Interviewer: The target is a nuclear transport factor 2 family protein from Gammaproteobacteria, and the binder is a nanobody.

Target sequence: MQESEKLARAWIDGWNAGKPDDIPLATDFVHSSPFGTVSGREKYLDWVRPLAEKNVTSLKIIRTVSSDSESAIWFEMGTPNGVVQCCDWVKIERGKIIAINSFYDATNLRE

Starting nanobody, numbered sequentially along its chain: QVQLQESGGGLVAAGGSLRLSCAASGNIRKIIAVGWYRQAPGKERELVASINFLGFTDYADSVKGRFTISRDNAKNTVYLAMASLKPEDTAVYYCAAATTESEFGDFEDEKYYNYWGQGTQVTVSS

A model of the two together, with the target as the first chain:
Amino acid sequence: MQESEKLARAWIDGWNAGKPDDIPLATDFVHSSPFGTVSGREKYLDWVRPLAEKNVTSLKIIRTVSSDSESAIWFEMGTPNGVVQCCDWVKIERGKIIAINSFYDATNLRE
Amino acid sequence: QVQLQESGGGLVAAGGSLRLSCAASGNIRKIIAVGWYRQAPGKERELVASINFLGFTDYADSVKGRFTISRDNAKNTVYLAMASLKPEDTAVYYCAAATTESEFGDFEDEKYYNYWGQGTQVTVSS
Repeated sequence: MQESEKLARAWIDGWNAGKPDDIPLATDFVHSSPFGTVSGREKYLDWVRPLAEKNVTSLKIIRTVSSDSESAIWFEMGTPNGVVQCCDWVKIERGKIIAINSFYDATNLRE
Repeated sequence: QVQLQESGGGLVAAGGSLRLSCAASGNIRKIIAVGWYRQAPGKERELVASINFLGFTDYADSVKGRFTISRDNAKNTVYLAMASLKPEDTAVYYCAAATTESEFGDFEDEKYYNYWGQGTQVTVSS
């Protein structure tokens, strides 16, 4: 298994375990989503910790496609309003996740 | 640039029901969570209920089983249905929204919420 795939799976596994601090994020980690961009590991973790510890029920990995330094991971997220299909584009450097671009249909989440 | 407008407060007898509404306008696409807070005279403001963009809810222990938070995305409105009201529920109720611009990520902390409504009075008569 390529390192990029291992880290993308660790990203999903950290959420499922309610342990987002265990995910190997770089200090200057950047997360982008339909809701915007958050820069910095600590700022991002402060933002998501309540979600990961209390709310996210189960993320189910469907498929990965990986290169040496990037992995696209398709997963399903269970919510009270149904299943959301998600794809995270994960970029790594020196054994750490440096960036994630998260793609999902936010239409029903905002409206 | 999010505006929040509460409505639905008023005077109600103990055991009664009310439904509060929080209508959001402006740059609402950035809202990631809405919370209802209340502040009784002489007390600190406390989180009563919250709902996030994924639909997960949370409640203060004092209102579990009596209050229900819900969201109508078509109307950009969050509701707080309050049943079995008690005199100790008397307070000003505030709607608050967190956005992707929030500098603090703990939804139980007031600083997480970037935008606040003006409040609506709920009075439960004994």

Where does it sit?

Designer: On a patch of helices, strands and loops around target Phe35, Trp47 and Leu109, with all three binding loops, CDR1 to CDR3, making contact. Every structure and binding outcome here is computed, not measured.

Interviewer: The first trial is T99V in CDR3, where threonine has no lasting target contact. How does it change affinity?

Designer: Probably leaves it unchanged, so the starting sequence remains the working design. Valine makes no lasting contact either. The pose shifts, and binder Glu103 replaces Thr100 against target Phe35, among other trades that seem to cancel.

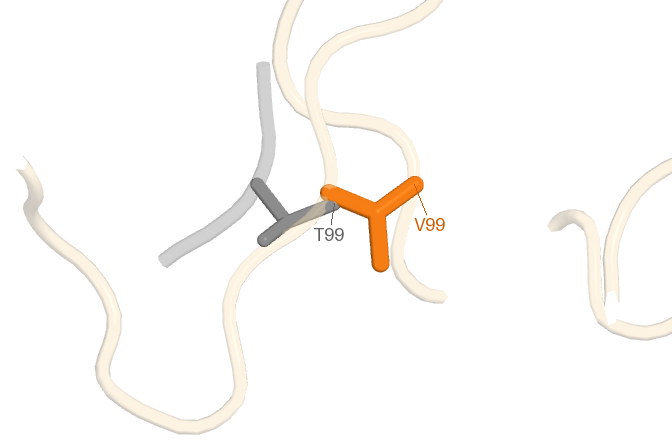
T99V, with the old side chain gray and the new orange; target residues, blue in close-ups, are too distant to appear. Only one of the repeated predictions is pictured each time, with dashes for its possible hydrogen bonds; the description keeps to bonds found in a majority of the models.

Interviewer: In CDR1, Ile32 rests against target Phe35 and Trp47, while CDR3's Phe104 has no regular partner. Any binding penalty from I32A+F104P?

Designer: Yes, a large predicted penalty, and the pair is dropped. No reliable pose emerges. Alanine removes hydrophobic surface and proline restricts the backbone, but their effects can't be separated here.

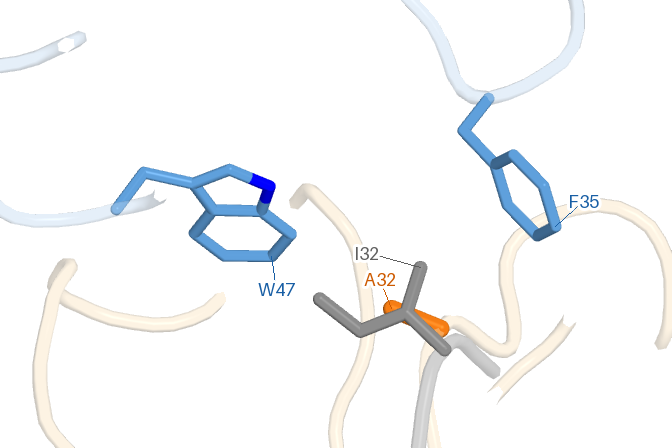
I32A beside target Phe35 and Trp47.

Interviewer: I32A+F104P+K111S also replaces CDR3's Lys111, which doesn't consistently touch the target. What is the net effect on binding?

Designer: A large predicted loss against the working design, which stays. The placement is again uncertain, so serine apparently cannot rescue the other two mutations.

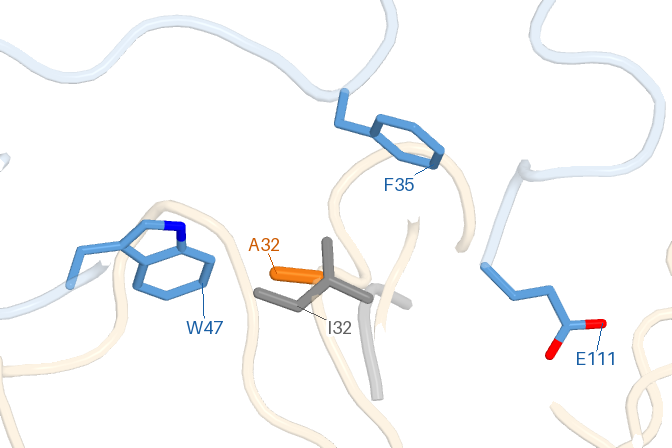
I32A with target Phe35, Trp47 and Glu111.

Interviewer: Take R29Y+I32V+G105F. Besides Ile32, it changes CDR1's Arg29, which lies against the like-charged target Arg110, and CDR3's Gly105, which grazes target Asp46, Trp47 and Pro50. How does affinity change?

Designer: It probably falls sharply, so none is kept. Without a dependable pose, I can only suggest that a ring in place of glycine crowds the target helix. Either CDR1 mutation could also be responsible.

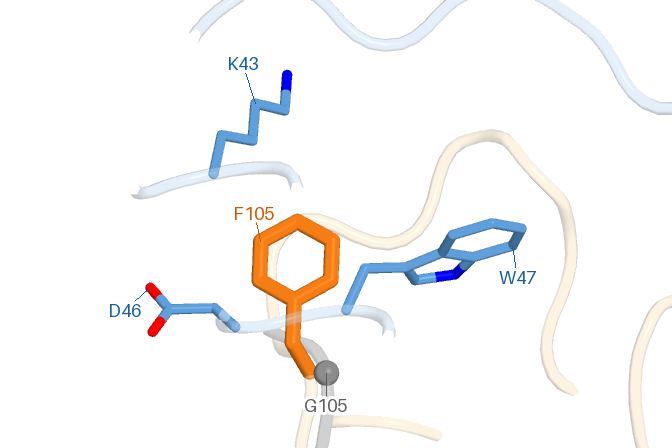
G105F near target Lys43, Asp46 and Trp47.

Interviewer: In CDR2, Asn52 hydrogen-bonds to target Asn55, and Phe53 touches target Phe35 and Leu109. CDR3's Asp106 skims target Asp46 and Pro50. Any penalty from N52D+F53L+D106P?

Designer: None; it's a predicted bonus, and this becomes the working design. In a shifted pose, Asp52 meets target Phe35, Leu53 fits against target Pro34, Phe35 and Ala106, and Pro106 against target Asp46 and Trp47. Binder Leu54 also gains target Phe35 and Tyr104. Leucine may fit better, and proline may relieve repulsion from target Asp46, but neither effect is isolated.

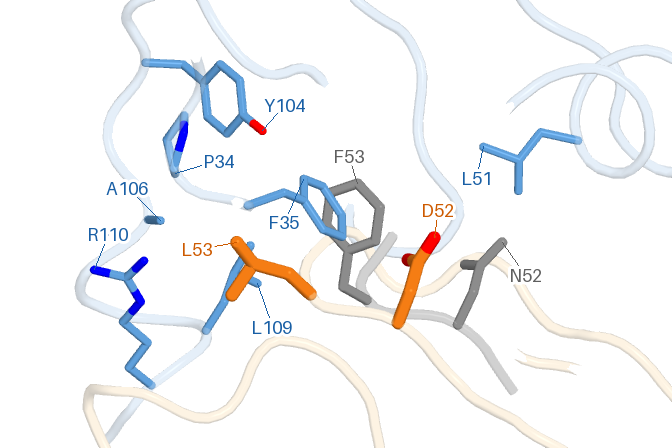
F53L and N52D among target Pro34, Phe35, Ala106 and Leu109.

Interviewer: CDR2's Gly55 just brushes target Pro80 and Asn81. What is the net effect of G55F?

Designer: No net effect on predicted binding, so glycine stays. The ring lies against target Pro80, Asn81 and Leu109, but that packing may only offset the loss of glycine's backbone freedom.

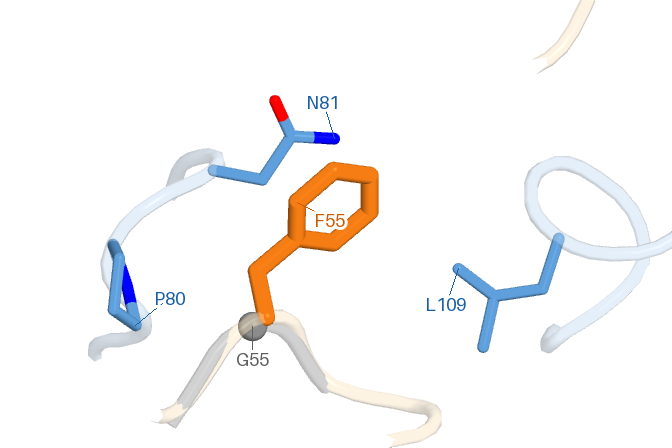
G55F with target Pro80, Asn81 and Leu109.

Interviewer: In CDR2, Phe56 contacts target Asn55, Thr79 and Pro80, and Asp58 forms a salt bridge with target Lys54. CDR3's Glu108 grazes target Pro50. How does F56L+D58V+E108M change affinity?

Designer: Probably lowers it, so the working design stands. Met108 settles against target Pro50, but Leu56 loses target Thr79, and Val58 only skims target Pro50 and Leu51. Giving up the salt bridge and the ring plausibly outweighs the gain.

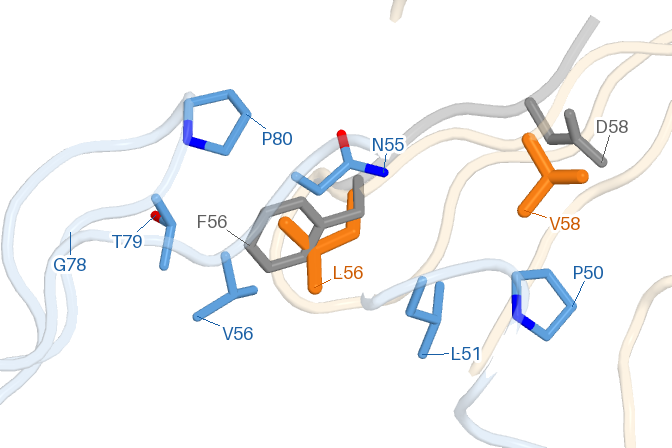
F56L and D58V near target Pro50, Leu51, Asn55, Thr79 and Pro80.

Interviewer: CDR3's Phe107 leans on target Phe35, while CDR1's Ala33 and CDR3's Lys111 lack regular partners. Any penalty from A33V+F107Y+K111S?

Designer: None; binding is predicted to improve, and all three carry forward. Val33 lightly touches target Phe35, Tyr107 rests on target Leu51, and Ser111 stays out of contact. The hydrophobic patch may be better covered, though the credit belongs to the set.

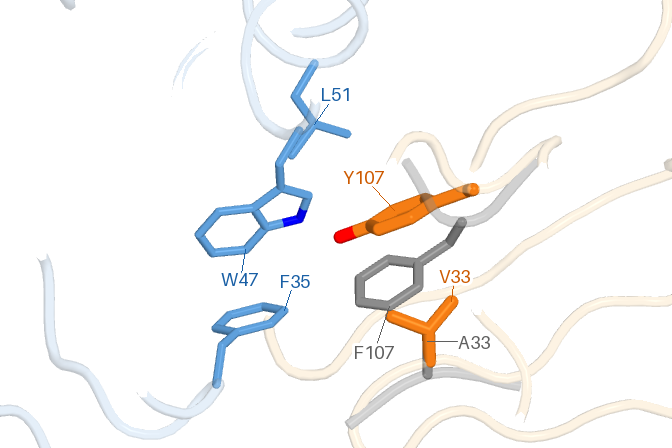
F107Y and A33V with target Phe35, Trp47 and Leu51.

Interviewer: Binder Leu53 now nestles among target Pro34, Phe35, Ala106 and Leu109. What is the net effect of L53Y?

Designer: A large net loss in predicted binding, so leucine stays. The variant has no trustworthy pose. Tyrosine's bulk or its polar hydroxyl probably suits this nonpolar hollow poorly.

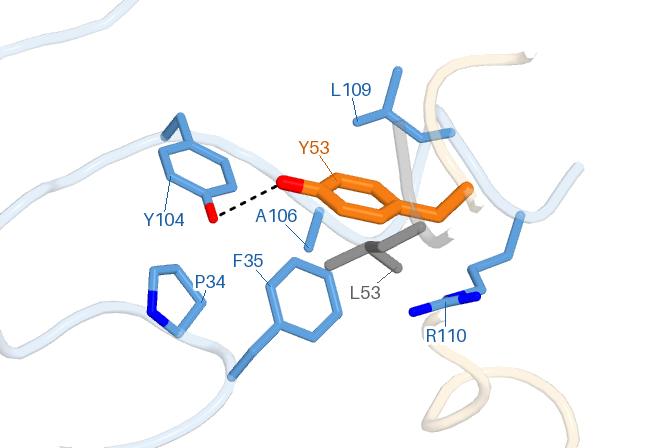
L53Y among target Pro34, Phe35, Ala106 and Leu109.

Interviewer: L53F+T100S+F104D changes that leucine and two CDR3 residues. Thr100 touches target Phe35, and Phe104 now spans target Phe35 through Val38, plus Trp47. How does affinity respond?

Designer: It probably drops steeply, and the set is discarded. No clear placement emerges. Putting aspartate's charge on a largely nonpolar surface is a plausible cause, though the restored Phe53 or the smaller Ser100 may contribute.

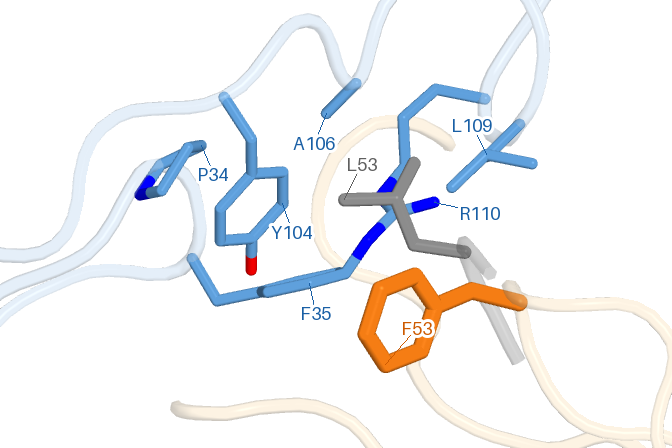
L53F beside target Pro34, Phe35, Tyr104 and Leu109.

Interviewer: Any penalty from F104D+G105L+S111K? Alongside that same Phe104, binder Gly105 brushes target Trp47, and Ser111 has no stable contact.

Designer: Yes, a heavy predicted penalty, so nothing carries forward. The pose is again unresolved. Both variants with Asp104 fare badly, which adds to the suspicion without isolating it. Leu105 could also crowd the loop.

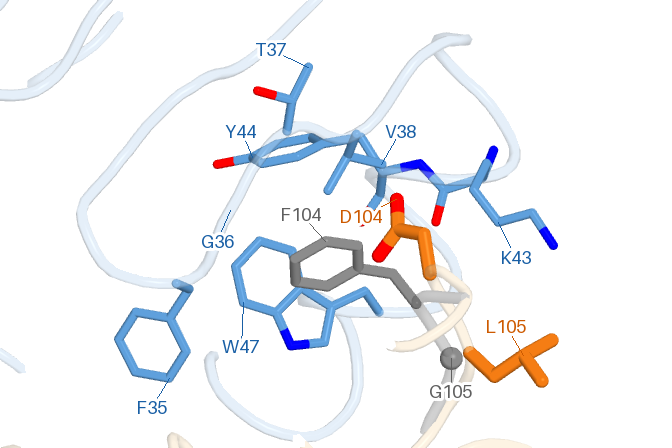
F104D and G105L, laid onto the earlier design's pose, near target Phe35, Val38 and Trp47.

Interviewer: D58F alone replaces the binder aspartate paired with target Lys54. What is the net effect?

Designer: A net loss in modelled binding, so Asp58 stays. The ring reaches target Pro50, Leu51 and Lys54, and binder Tyr107 gains target Trp47. As with valine, nonpolar contact seems a poor substitute for the charge pair.

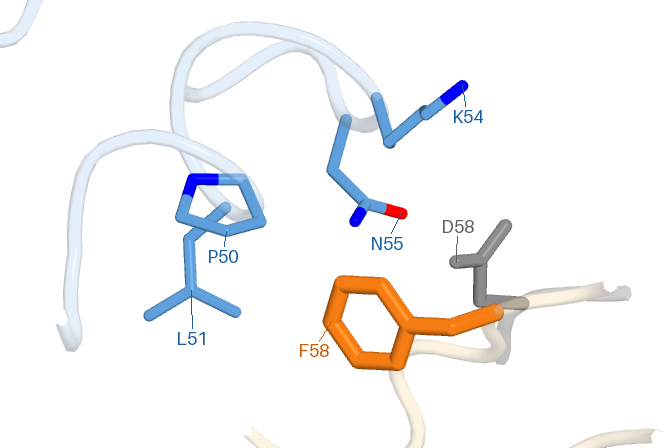
D58F with target Pro50, Leu51, Lys54 and Asn55.

Interviewer: Binder Ile32 now touches only target Phe35. How does I32A by itself change affinity?

Designer: Probably raises it, and it joins the working design. Alanine still meets Phe35, while binder Thr100 gains target Gly36 and Leu53 loses target Leu109. Those contacts don't clearly explain the gain. The earlier losses with I32A involved other mutations and a starting pose where isoleucine also reached target Trp47.

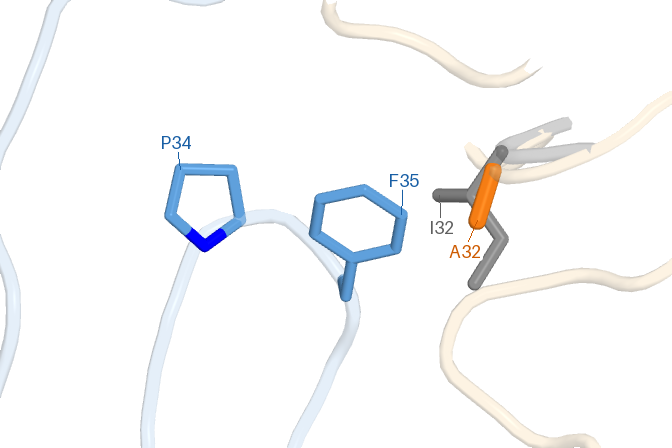
I32A next to target Pro34 and Phe35.

Interviewer: CDR1's Lys30 has no regular partner, and binder Tyr107 rests on target Leu51. Any penalty from K30Y+Y107V?

Designer: Yes, a large one is predicted, and both are dropped. Neither new residue holds a target contact, and framework Asn73 loses its packing against target Glu111. Valine is probably too short to reach Leu51, although Tyr30 may share the blame.

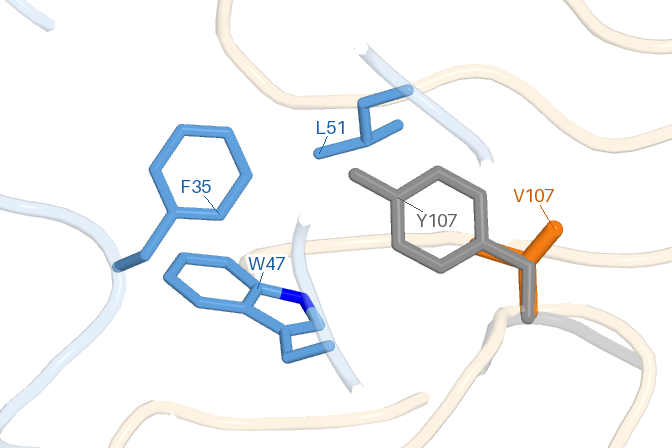
Y107V near target Phe35, Trp47 and Leu51.

Interviewer: K30S+F104P replaces that same lysine and the binder ring covering target Phe35 through Val38 and Trp47. What is the net effect?

Designer: A net gain in predicted binding, and both are kept. Ser30 makes no lasting contact, and Pro104 retains the ring's partners. Binder Glu103 gains target Val38 and a hydrogen bond to the backbone of target Ser39, while Pro106 gains target Asp46. Proline may shape CDR3 to follow the target strand, though serine's share is unknown.

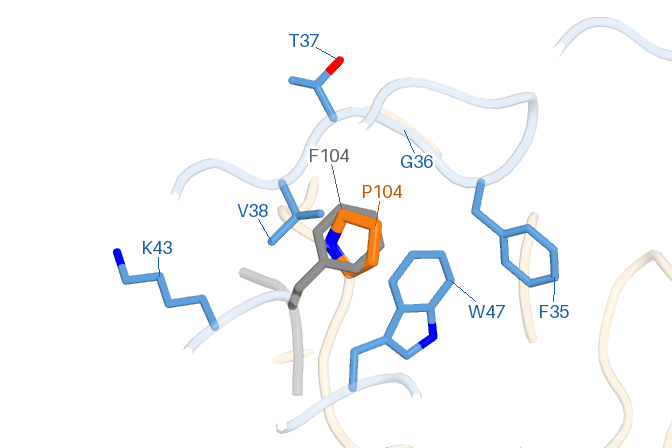
F104P along target Phe35, Gly36, Thr37, Val38 and Trp47.

Interviewer: Binder Gly55 grazes target Pro80 and Asn81, Phe56 lies against target Asn55, Thr79 and Pro80, and Thr100 skims target Pro34 through Gly36 and Arg110. How does G55L+F56P+T100L change affinity?

Designer: Probably lowers it greatly, so the working design is unchanged. There is no reliable pose to inspect. Since position 55 tolerated phenylalanine earlier, I suspect Pro56, which removes a ring and may distort CDR2, or crowding by Leu100.

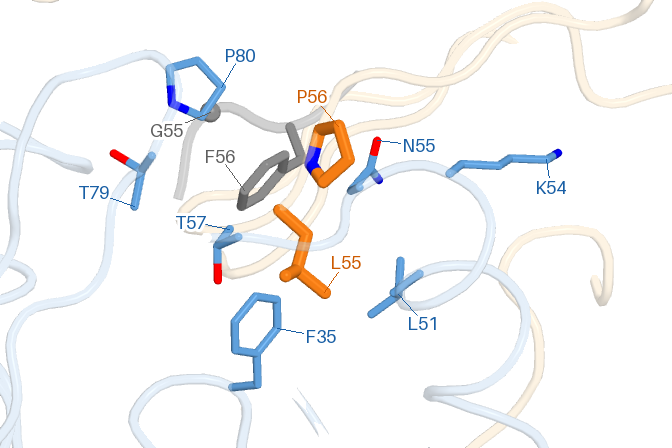
F56P and G55L, laid onto the earlier design's pose, near target Asn55, Thr79 and Pro80.

Interviewer: Which design comes out best overall?

Designer: The one carrying K30S+I32A+A33V+N52D+F53L+F104P+D106P+F107Y+K111S. It is predicted to bind far better than the start, with a confidently modelled interface.

Final sequence: QVQLQESGGGLVAAGGSLRLSCAASGNIRSIAVVGWYRQAPGKERELVASIDLLGFTDYADSVKGRFTISRDNAKNTVYLAMASLKPEDTAVYYCAAATTESEPGPYEDESYYNYWGQGTQVTVSS

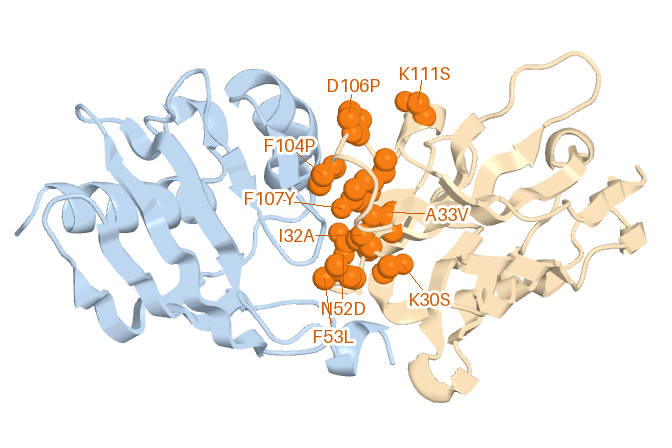
The final complex, with the target pale blue, the binder pale orange and side chains that differ from the start as orange spheres.

Interviewer: So what does this target want from a binder?

Designer: The predictions favor compact, mostly nonpolar side chains around target Phe35, which meets binder Ala32, Val33, Asp52, Leu53, Leu54 and Pro104. Rings suit the flanks, with binder Phe56 on target Thr79 and Pro80, and Tyr107 on target Leu51.

Around that core, they favor complementary charges, most clearly binder Asp58 with target Lys54. The final model also pairs binder Glu103 with target Lys43 and binder Arg29 with target Glu111, while framework Arg71 and Asn73 hydrogen-bond to the target backbone around Leu109.

They argue against tyrosine at binder position 53 and against trading Asp58 for a hydrophobic residue. Less certainly, they disfavor aspartate at 104, bulk at 105, and losing the rings at 56 or 107. Context matters too: Ala32 and Pro104 are disfavored together in the starting design, yet both belong in the best one, where their surroundings have changed.